The target is a type II toxin-antitoxin system toxin of the PemK/MazF family, from Actinomycetes.

Target sequence: MSSSFPKVVRRGRLYFVSDEKIIFVSNGKRTWHDTRRPVLVVSRDKVNSDESNEAIFVCPLSSGGNSSSFDVKIAAYEGGLRKKSWVRVDHCQRLLKSDLQDCLSQDGITPAAMEEVLANLAEIFLTP

Starting minibinder sequence: NYSQEEIFNAVFNLYKELYDKGELSDAEKEDFETFKKNGMLPRDPEMRKRQKKIIKKALRKLEQ

In silico complex, binder last:
Amino acid sequence: MSSSFPKVVRRGRLYFVSDEKIIFVSNGKRTWHDTRRPVLVVSRDKVNSDESNEAIFVCPLSSGGNSSSFDVKIAAYEGGLRKKSWVRVDHCQRLLKSDLQDCLSQDGITPAAMEEVLANLAEIFLTP
Amino acid sequence: NYSQEEIFNAVFNLYKELYDKGELSDAEKEDFETFKKNGMLPRDPEMRKRQKKIIKKALRKLEQ
């Protein structure tokens, strides 16, 4: 039997992904595909723990400043970040669990920040 | 994650519940009238805070 620890995908945790896995509506070229970007898992843990399902939902983070009213600011060191960053809630997208690399911190972002992210996601669906 | 329909229903039903109990402010009643008429809440930066309060409560209930 393999001796590796089970991979744990949890809502509220940040993970690195290859930057090329993330799509931005920036009308530009793909970003650098040899860099990594933090993403926040926003799918429910029922989905995340389902071994028959490889798909999850994530929101990418960027440290380049606020760019949308849907952004949620995350403080430096929160969730394992090294600098303050913004969750780009309007770029929430599907990834595969296998796309996730290192977990930044098992604690993840604060519950208050996560609630704000989920509320902004809902707002995107409920307003024009 | 929840479908768009599940999110819509959770939020709409909470607005209706609060309306029926007399617990919506006048501004929130106007938001609910728009929601009923158009199927969407109004988009206005000044209104986001009050709408988000109700959205958060609806999401908490949906999570149960």
């Amino acid at each position: 039997m393999s001796s590796s620890f089970p991979k744990v995908v949890r809502r509220g945790r940040l993970y690195f992904v290859s930057d090329e896995k993330i799509i931005f509506v920036s009308n530009g070229k793909r970003t650098w595909h040899d860099t990594r970007r933090p993403v926040l898992v926003v799918s429910r843990d029922k989905v995340n723990s389902d071994e028959s399902n490889e798909a999850i939902f994530v929101c990418p983070l960027s440290s380049g400043g606020n760019s949308s009213s849907f952004d949620v600011k995350i403080a430096a060191y929160e969730g394992g970040l090294r600098k303050k960053s913004w969750v780009r809630v309007d770029h929430c997208q599907r990834l595969l669990k296998s796309d996730l690399q290192d977990c930044l911190s098992q604690d993840g972002i604060t519950p208050a920040a996560m609630e704000e992210v989920l509320a902004n996601l809902a707002e995107i669906f409920l307003t024009p | 994650n929840y479908s768009q329909e599940e999110i819509f229903n959770a939020v709409f039903n909470l607005y209706k519940e609060l309306y029926d109990k007399g617990e919506l402010s006048d501004a929130e009643k106007e938001d609910f009238e728009t929601f009923k008429k158009n199927g969407m809440l109004p988009r206005d930066p000044e209104m986001r805070k009050r709408q988000k309060k109700i959205i958060k409560k609806a999401l908490r209930k949906l999570e149960q």

All structures and binding effects here were computed, and would need testing at the bench.

## K56Q

In the binder's third helix, K56 lay against target E115, E116 and A119, forming a salt bridge with E116. The predicted call for K56Q was that binding went sharply down. The mutant could not be placed reliably on the target. Glutamine is shorter and neutral, so it probably served this acidic patch poorly.

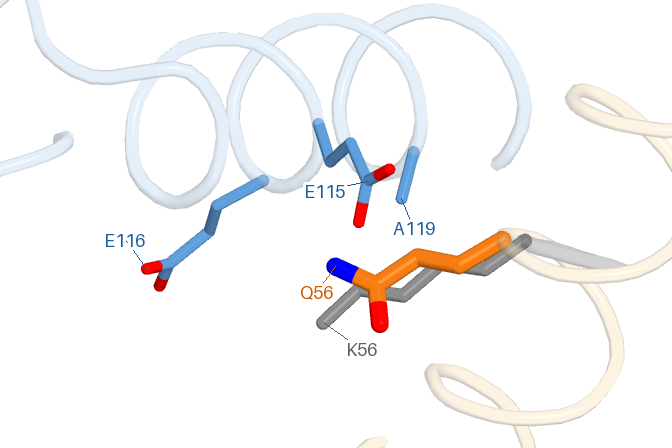
K56Q beside target E115, E116 and A119, with the old side chain gray, the new one orange and target residues blue. The close-ups each come from a single predicted structure, whose polar contacts are dashed; the text goes by what most predictions agree on, which may be fewer bonds.

## I55V

Next door, binder I55 rested on target A119 and L126. With I55V introduced, predicted affinity fell steeply, and no dependable binding arrangement emerged. Valine is just one carbon smaller, which suggested that this hydrophobic spot needed filling closely.

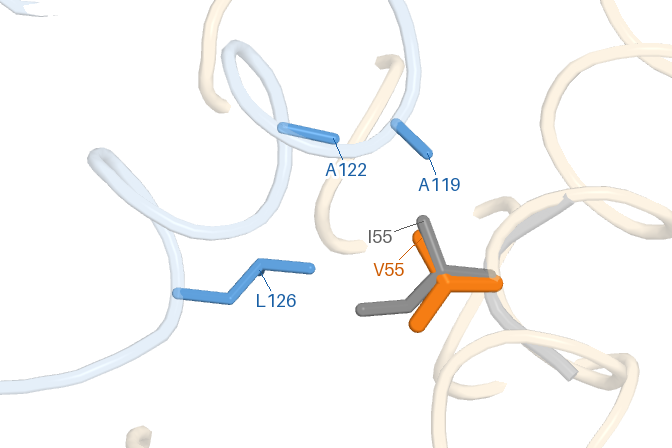
I55V laid onto the earlier design's pose, with target A119, A122 and L126.

## M40Y

Binder M40, in a loop, touched L126, T127 and P128 at the target's C-terminus. The M40Y mutant brought no predicted gain or loss. Tyrosine touched only P128, so methionine's wider packing was apparently dispensable.

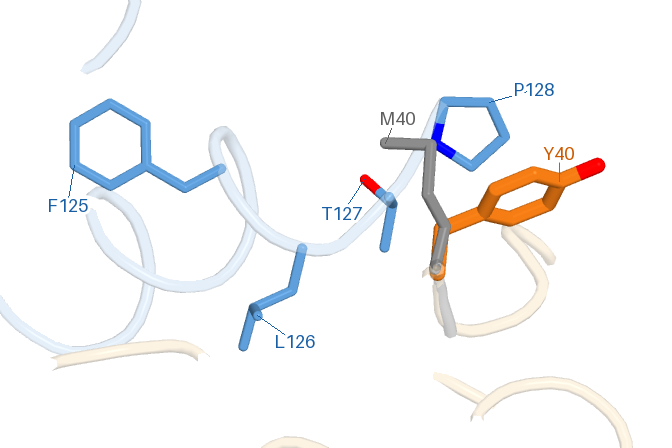
M40Y with target F125, L126, T127 and P128.

## Y2K

Near the binder's N-terminus, Y2 leaned on target R44. In the Y2K mutant, the modelled hold on the target was essentially unchanged. Lysine found no lasting partner, and binder I7 lost touch with target L126. The tyrosine contact seemed to matter little.

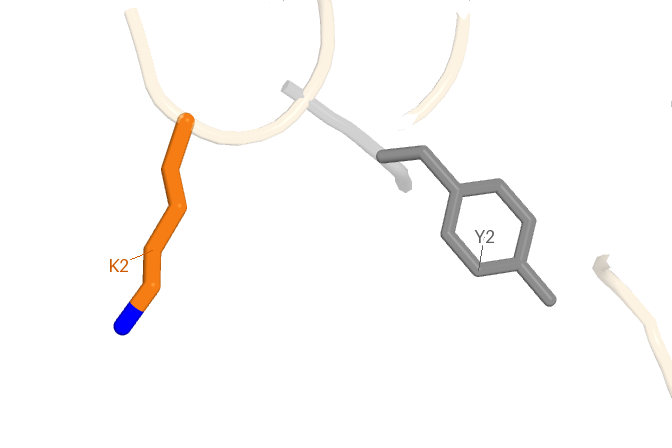
Y2K, with the old binder laid onto the new pose and no target residue close enough to draw.

## E63M

At the end of the third helix, binder E63 formed a salt bridge with target R11. For E63M, the prediction was that binding went down. Methionine settled against target L118 instead, a nonpolar contact that apparently did not repay the lost charge pair.

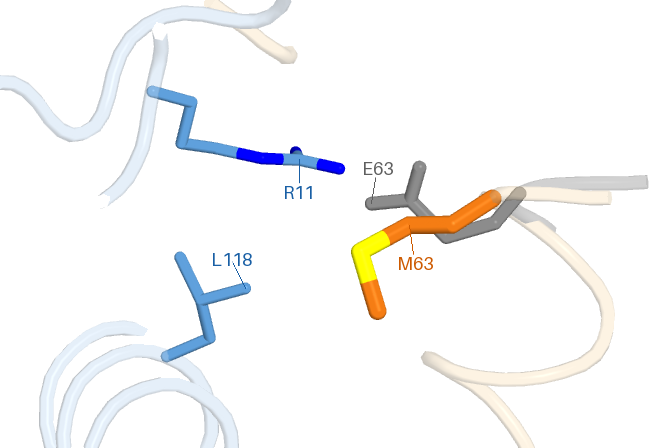
E63M with target R11 and L118.

## M40K

M40K revisited the binder methionine lying against target L126, T127 and P128. With this replacement, predicted affinity rose, and the mutant became the working design.

Lysine still packed against L126 and T127, and added a hydrogen bond to the backbone of target F125. Elsewhere, binder R48 picked up target F70, while binder L59 let go of target A122. An amine on a flexible chain may suit the exposed carbonyls where the target's helix ends, offering something that neither methionine nor tyrosine did.

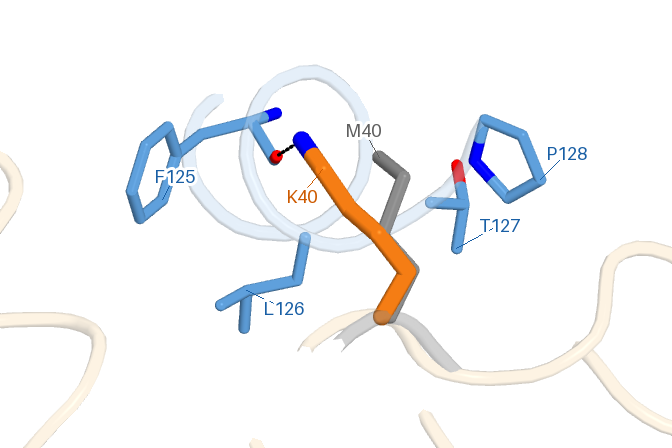
M40K with target F125, L126, T127 and P128.

## L41A

Binder L41, in the same loop, made a backbone-to-backbone hydrogen bond with target L126. The L41A mutant was predicted to bind about as well as the working design.

Alanine only grazed target T127, and the backbone bond disappeared. Binder K40 lost its bond to target F125, and binder K40 and V11 both left L126. Meanwhile, binder Q4 bonded to the F125 backbone and L59 regained target A122. These gains may have offset the losses, a caution against treating any one hydrogen bond here as essential.

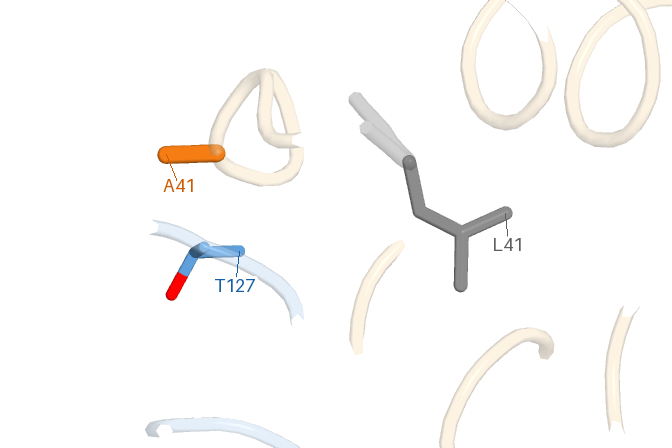
L41A near target T127, with the old binder laid onto the new pose.

## Q4F

In the first helix, binder Q4 packed against target F125. In the Q4F mutant, the predicted hold was weaker. Phenylalanine touched the same residue, so the contacts did not explain the decline.

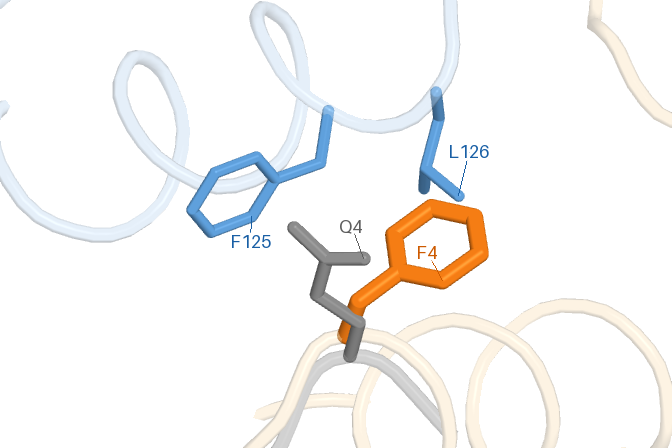
Q4F with target F125 and L126.

## K52S

Binder K52, in the third helix, packed against target E116 and A119, with a salt bridge to E116 and a hydrogen bond to N120. The computed call for K52S was a large drop in binding. Serine scarcely reached E116 or A119, and binder R43 stopped packing against target P128. Lysine's length and charge were probably both missed.

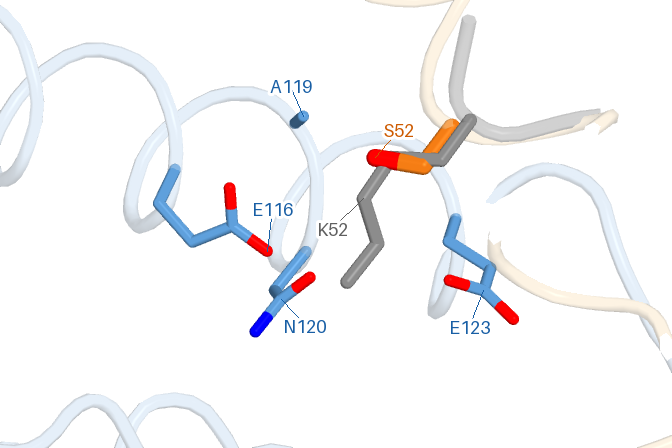
K52S with target E116, A119, N120 and E123.

## R60M

Farther along that helix, binder R60 formed a salt bridge with target E115. With R60M introduced, predicted affinity fell heavily. Methionine kept no consistent contact, suggesting that a long side chain was little use here without a positive charge.

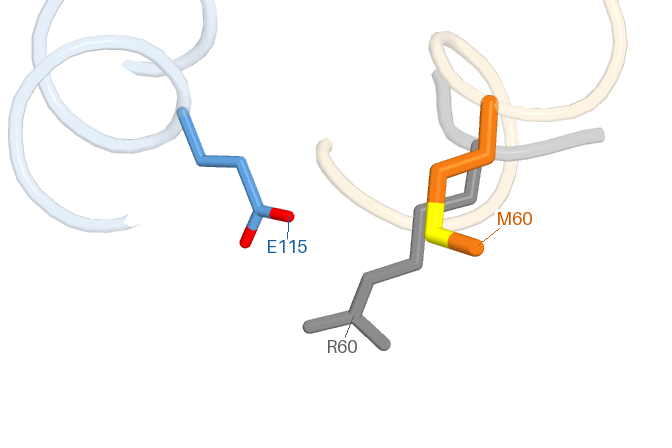
R60M with target E115.

## F35Y

From the second helix, binder F35 pressed against target L126. The F35Y mutant was one to drop, with far weaker predicted binding.

Tyrosine hardly touched L126, and binder K40 lost its contacts with target F125, L126 and T127. Binder Q4 gained a bond to the F125 backbone and L59 reached target A122. Similar shifts had been tolerated in L41A, so the likelier cause was the added hydroxyl, perhaps crowding a nonpolar space.

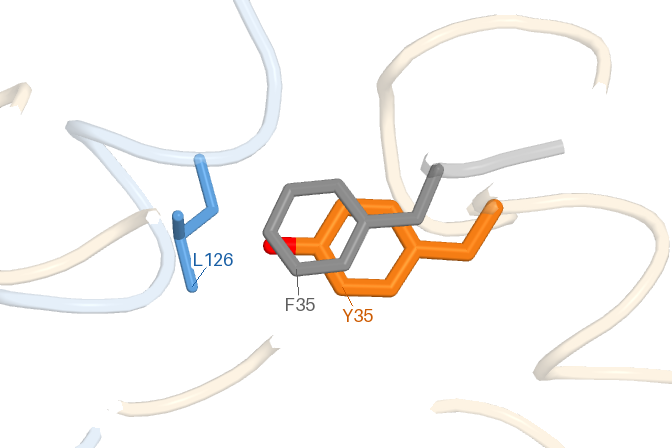
F35Y with target L126.

## K56R

K56R replaced the binder lysine that lay along target E115, E116 and A119 and paired with E116. In this mutant, the modelled hold was weaker.

Arginine kept the salt bridge but lost the packing. Binder R48 also left target F70, and K52 left target A119. Taken with K56Q, this suggested that charge helped, but that lysine's slimmer shape mattered too.

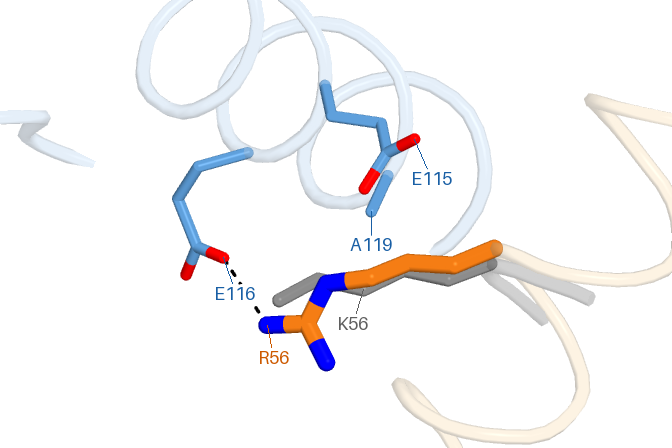
K56R with target E115, E116 and A119.

## R43N

Binder loop residue R43 packed against target T127 and P128 and hydrogen-bonded to T127. For R43N, the predicted direction of binding was down. Asparagine retained the packing but not the hydrogen bond. Arginine's reach, and possibly its charge near the target's C-terminus, seemed useful.

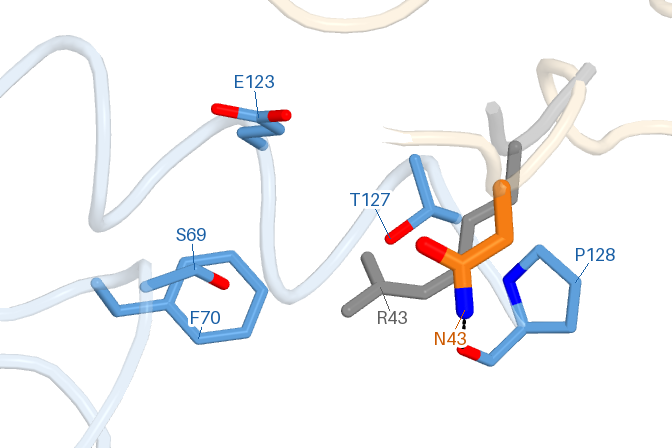
R43N with target S69, F70, E123, T127 and P128.

## Q51Y

In the third helix, binder Q51 only brushed target T127. With Q51Y introduced, predicted affinity rose greatly, and this mutant, which retained K40, became the working design.

Tyrosine both packed against target E123 and hydrogen-bonded to it. Its ring supplies a broad surface and its hydroxyl can donate to a carboxylate, which probably put an underused position to work. That apparently outweighed the packing lost between binder K40, R48 and K52 and target L126, F70 and A119, respectively.

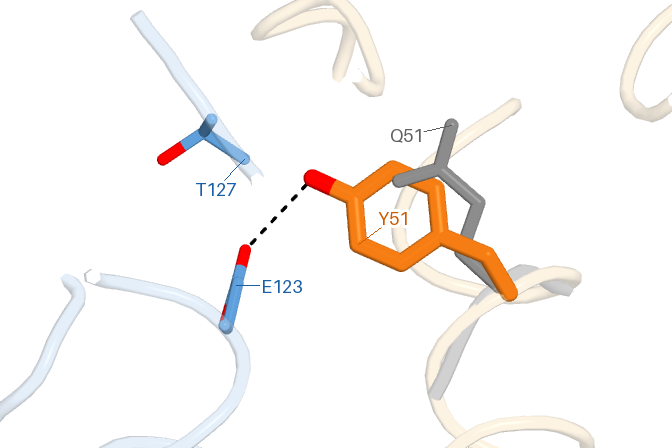
Q51Y with target E123 and T127.

## K56Y

In the working design, binder K56 touched target E115 and A119 and kept its salt bridge to E116. The K56Y mutant was a discard, predicted to bind far worse.

Tyrosine packed against all three residues but could not form the salt bridge, and binder R48 stopped packing against target S69. Both neutral replacements at position 56 had cost more than arginine, pointing to charge as the main requirement.

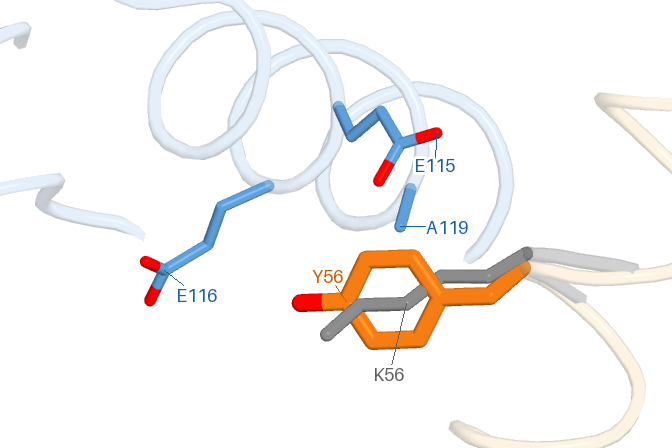
K56Y with target E115, E116 and A119.

## F8W

Binder F8, in the first helix, sat against target L126. In the F8W mutant, the predicted hold stayed about the same. Tryptophan kept that contact while binder V11 lost its own with L126. The larger ring seemed to fit without adding anything.

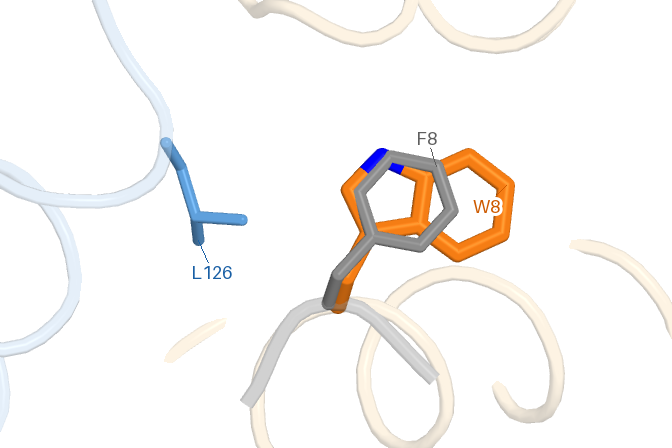
F8W with target L126.

## K52I

Binder K52 still made its salt bridge to target E116 and its hydrogen bond to N120. The computed call for K52I was that binding went down.

Isoleucine lost both interactions and packed against target A119. Binder R48 moved from target S69 to a hydrogen bond with N120. Nonpolar bulk may have made this replacement less costly than serine, although the two were made in different working designs.

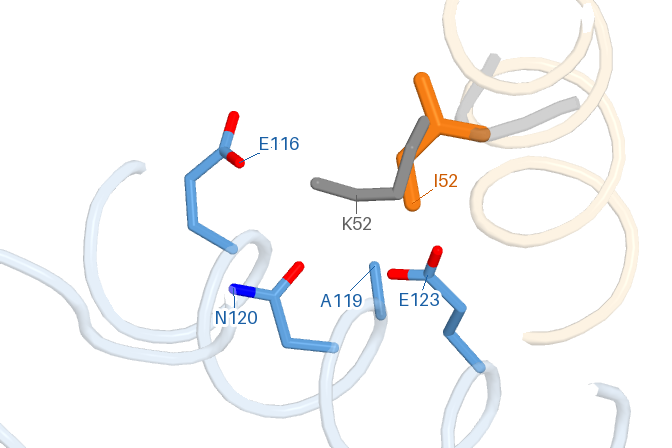
K52I with target E116, A119, N120 and E123.

## What the target wants

The best design combined M40K and Q51Y. It had a confidently modelled interface and was predicted to bind far better than the starting design.

Final sequence: NYSQEEIFNAVFNLYKELYDKGELSDAEKEDFETFKKNGKLPRDPEMRKRYKKIIKKALRKLEQ

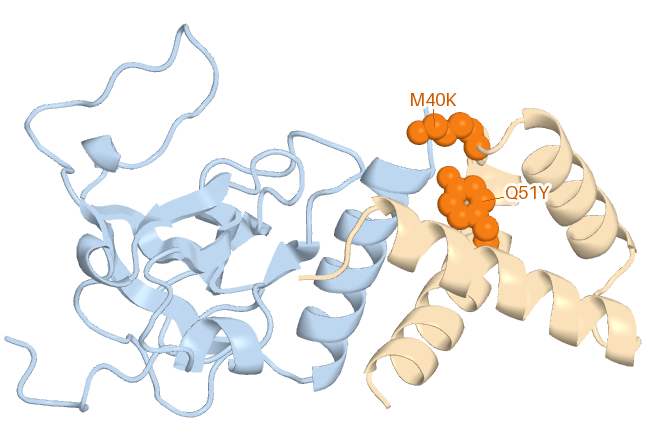
The final complex, with the target pale blue, the binder pale orange and side chains that differ from the start as orange spheres.

The predictions favored a third helix that met the target's charges: binder K52 and K56 facing target E116, R60 facing E115, and E63 facing R11. They also favored a ring with a hydrogen-bond donor, tyrosine, at binder position 51 against target E123. Binder R48 paired with that glutamate too, but was never varied.

Around target L126, the predictions favored closely fitted nonpolar side chains, especially binder I55 and F35. At the target's C-terminal end, they favored long, positive ones, binder K40 and R43. Binder positions 2, 8 and 41 tolerated the replacements tried, while position 4 did better with glutamine than phenylalanine.

The changes to avoid, by these predictions, were trading a salt bridge for neutral packing and assuming that a similar residue would do. Even I55V, F35Y and K56R weakened modelled binding.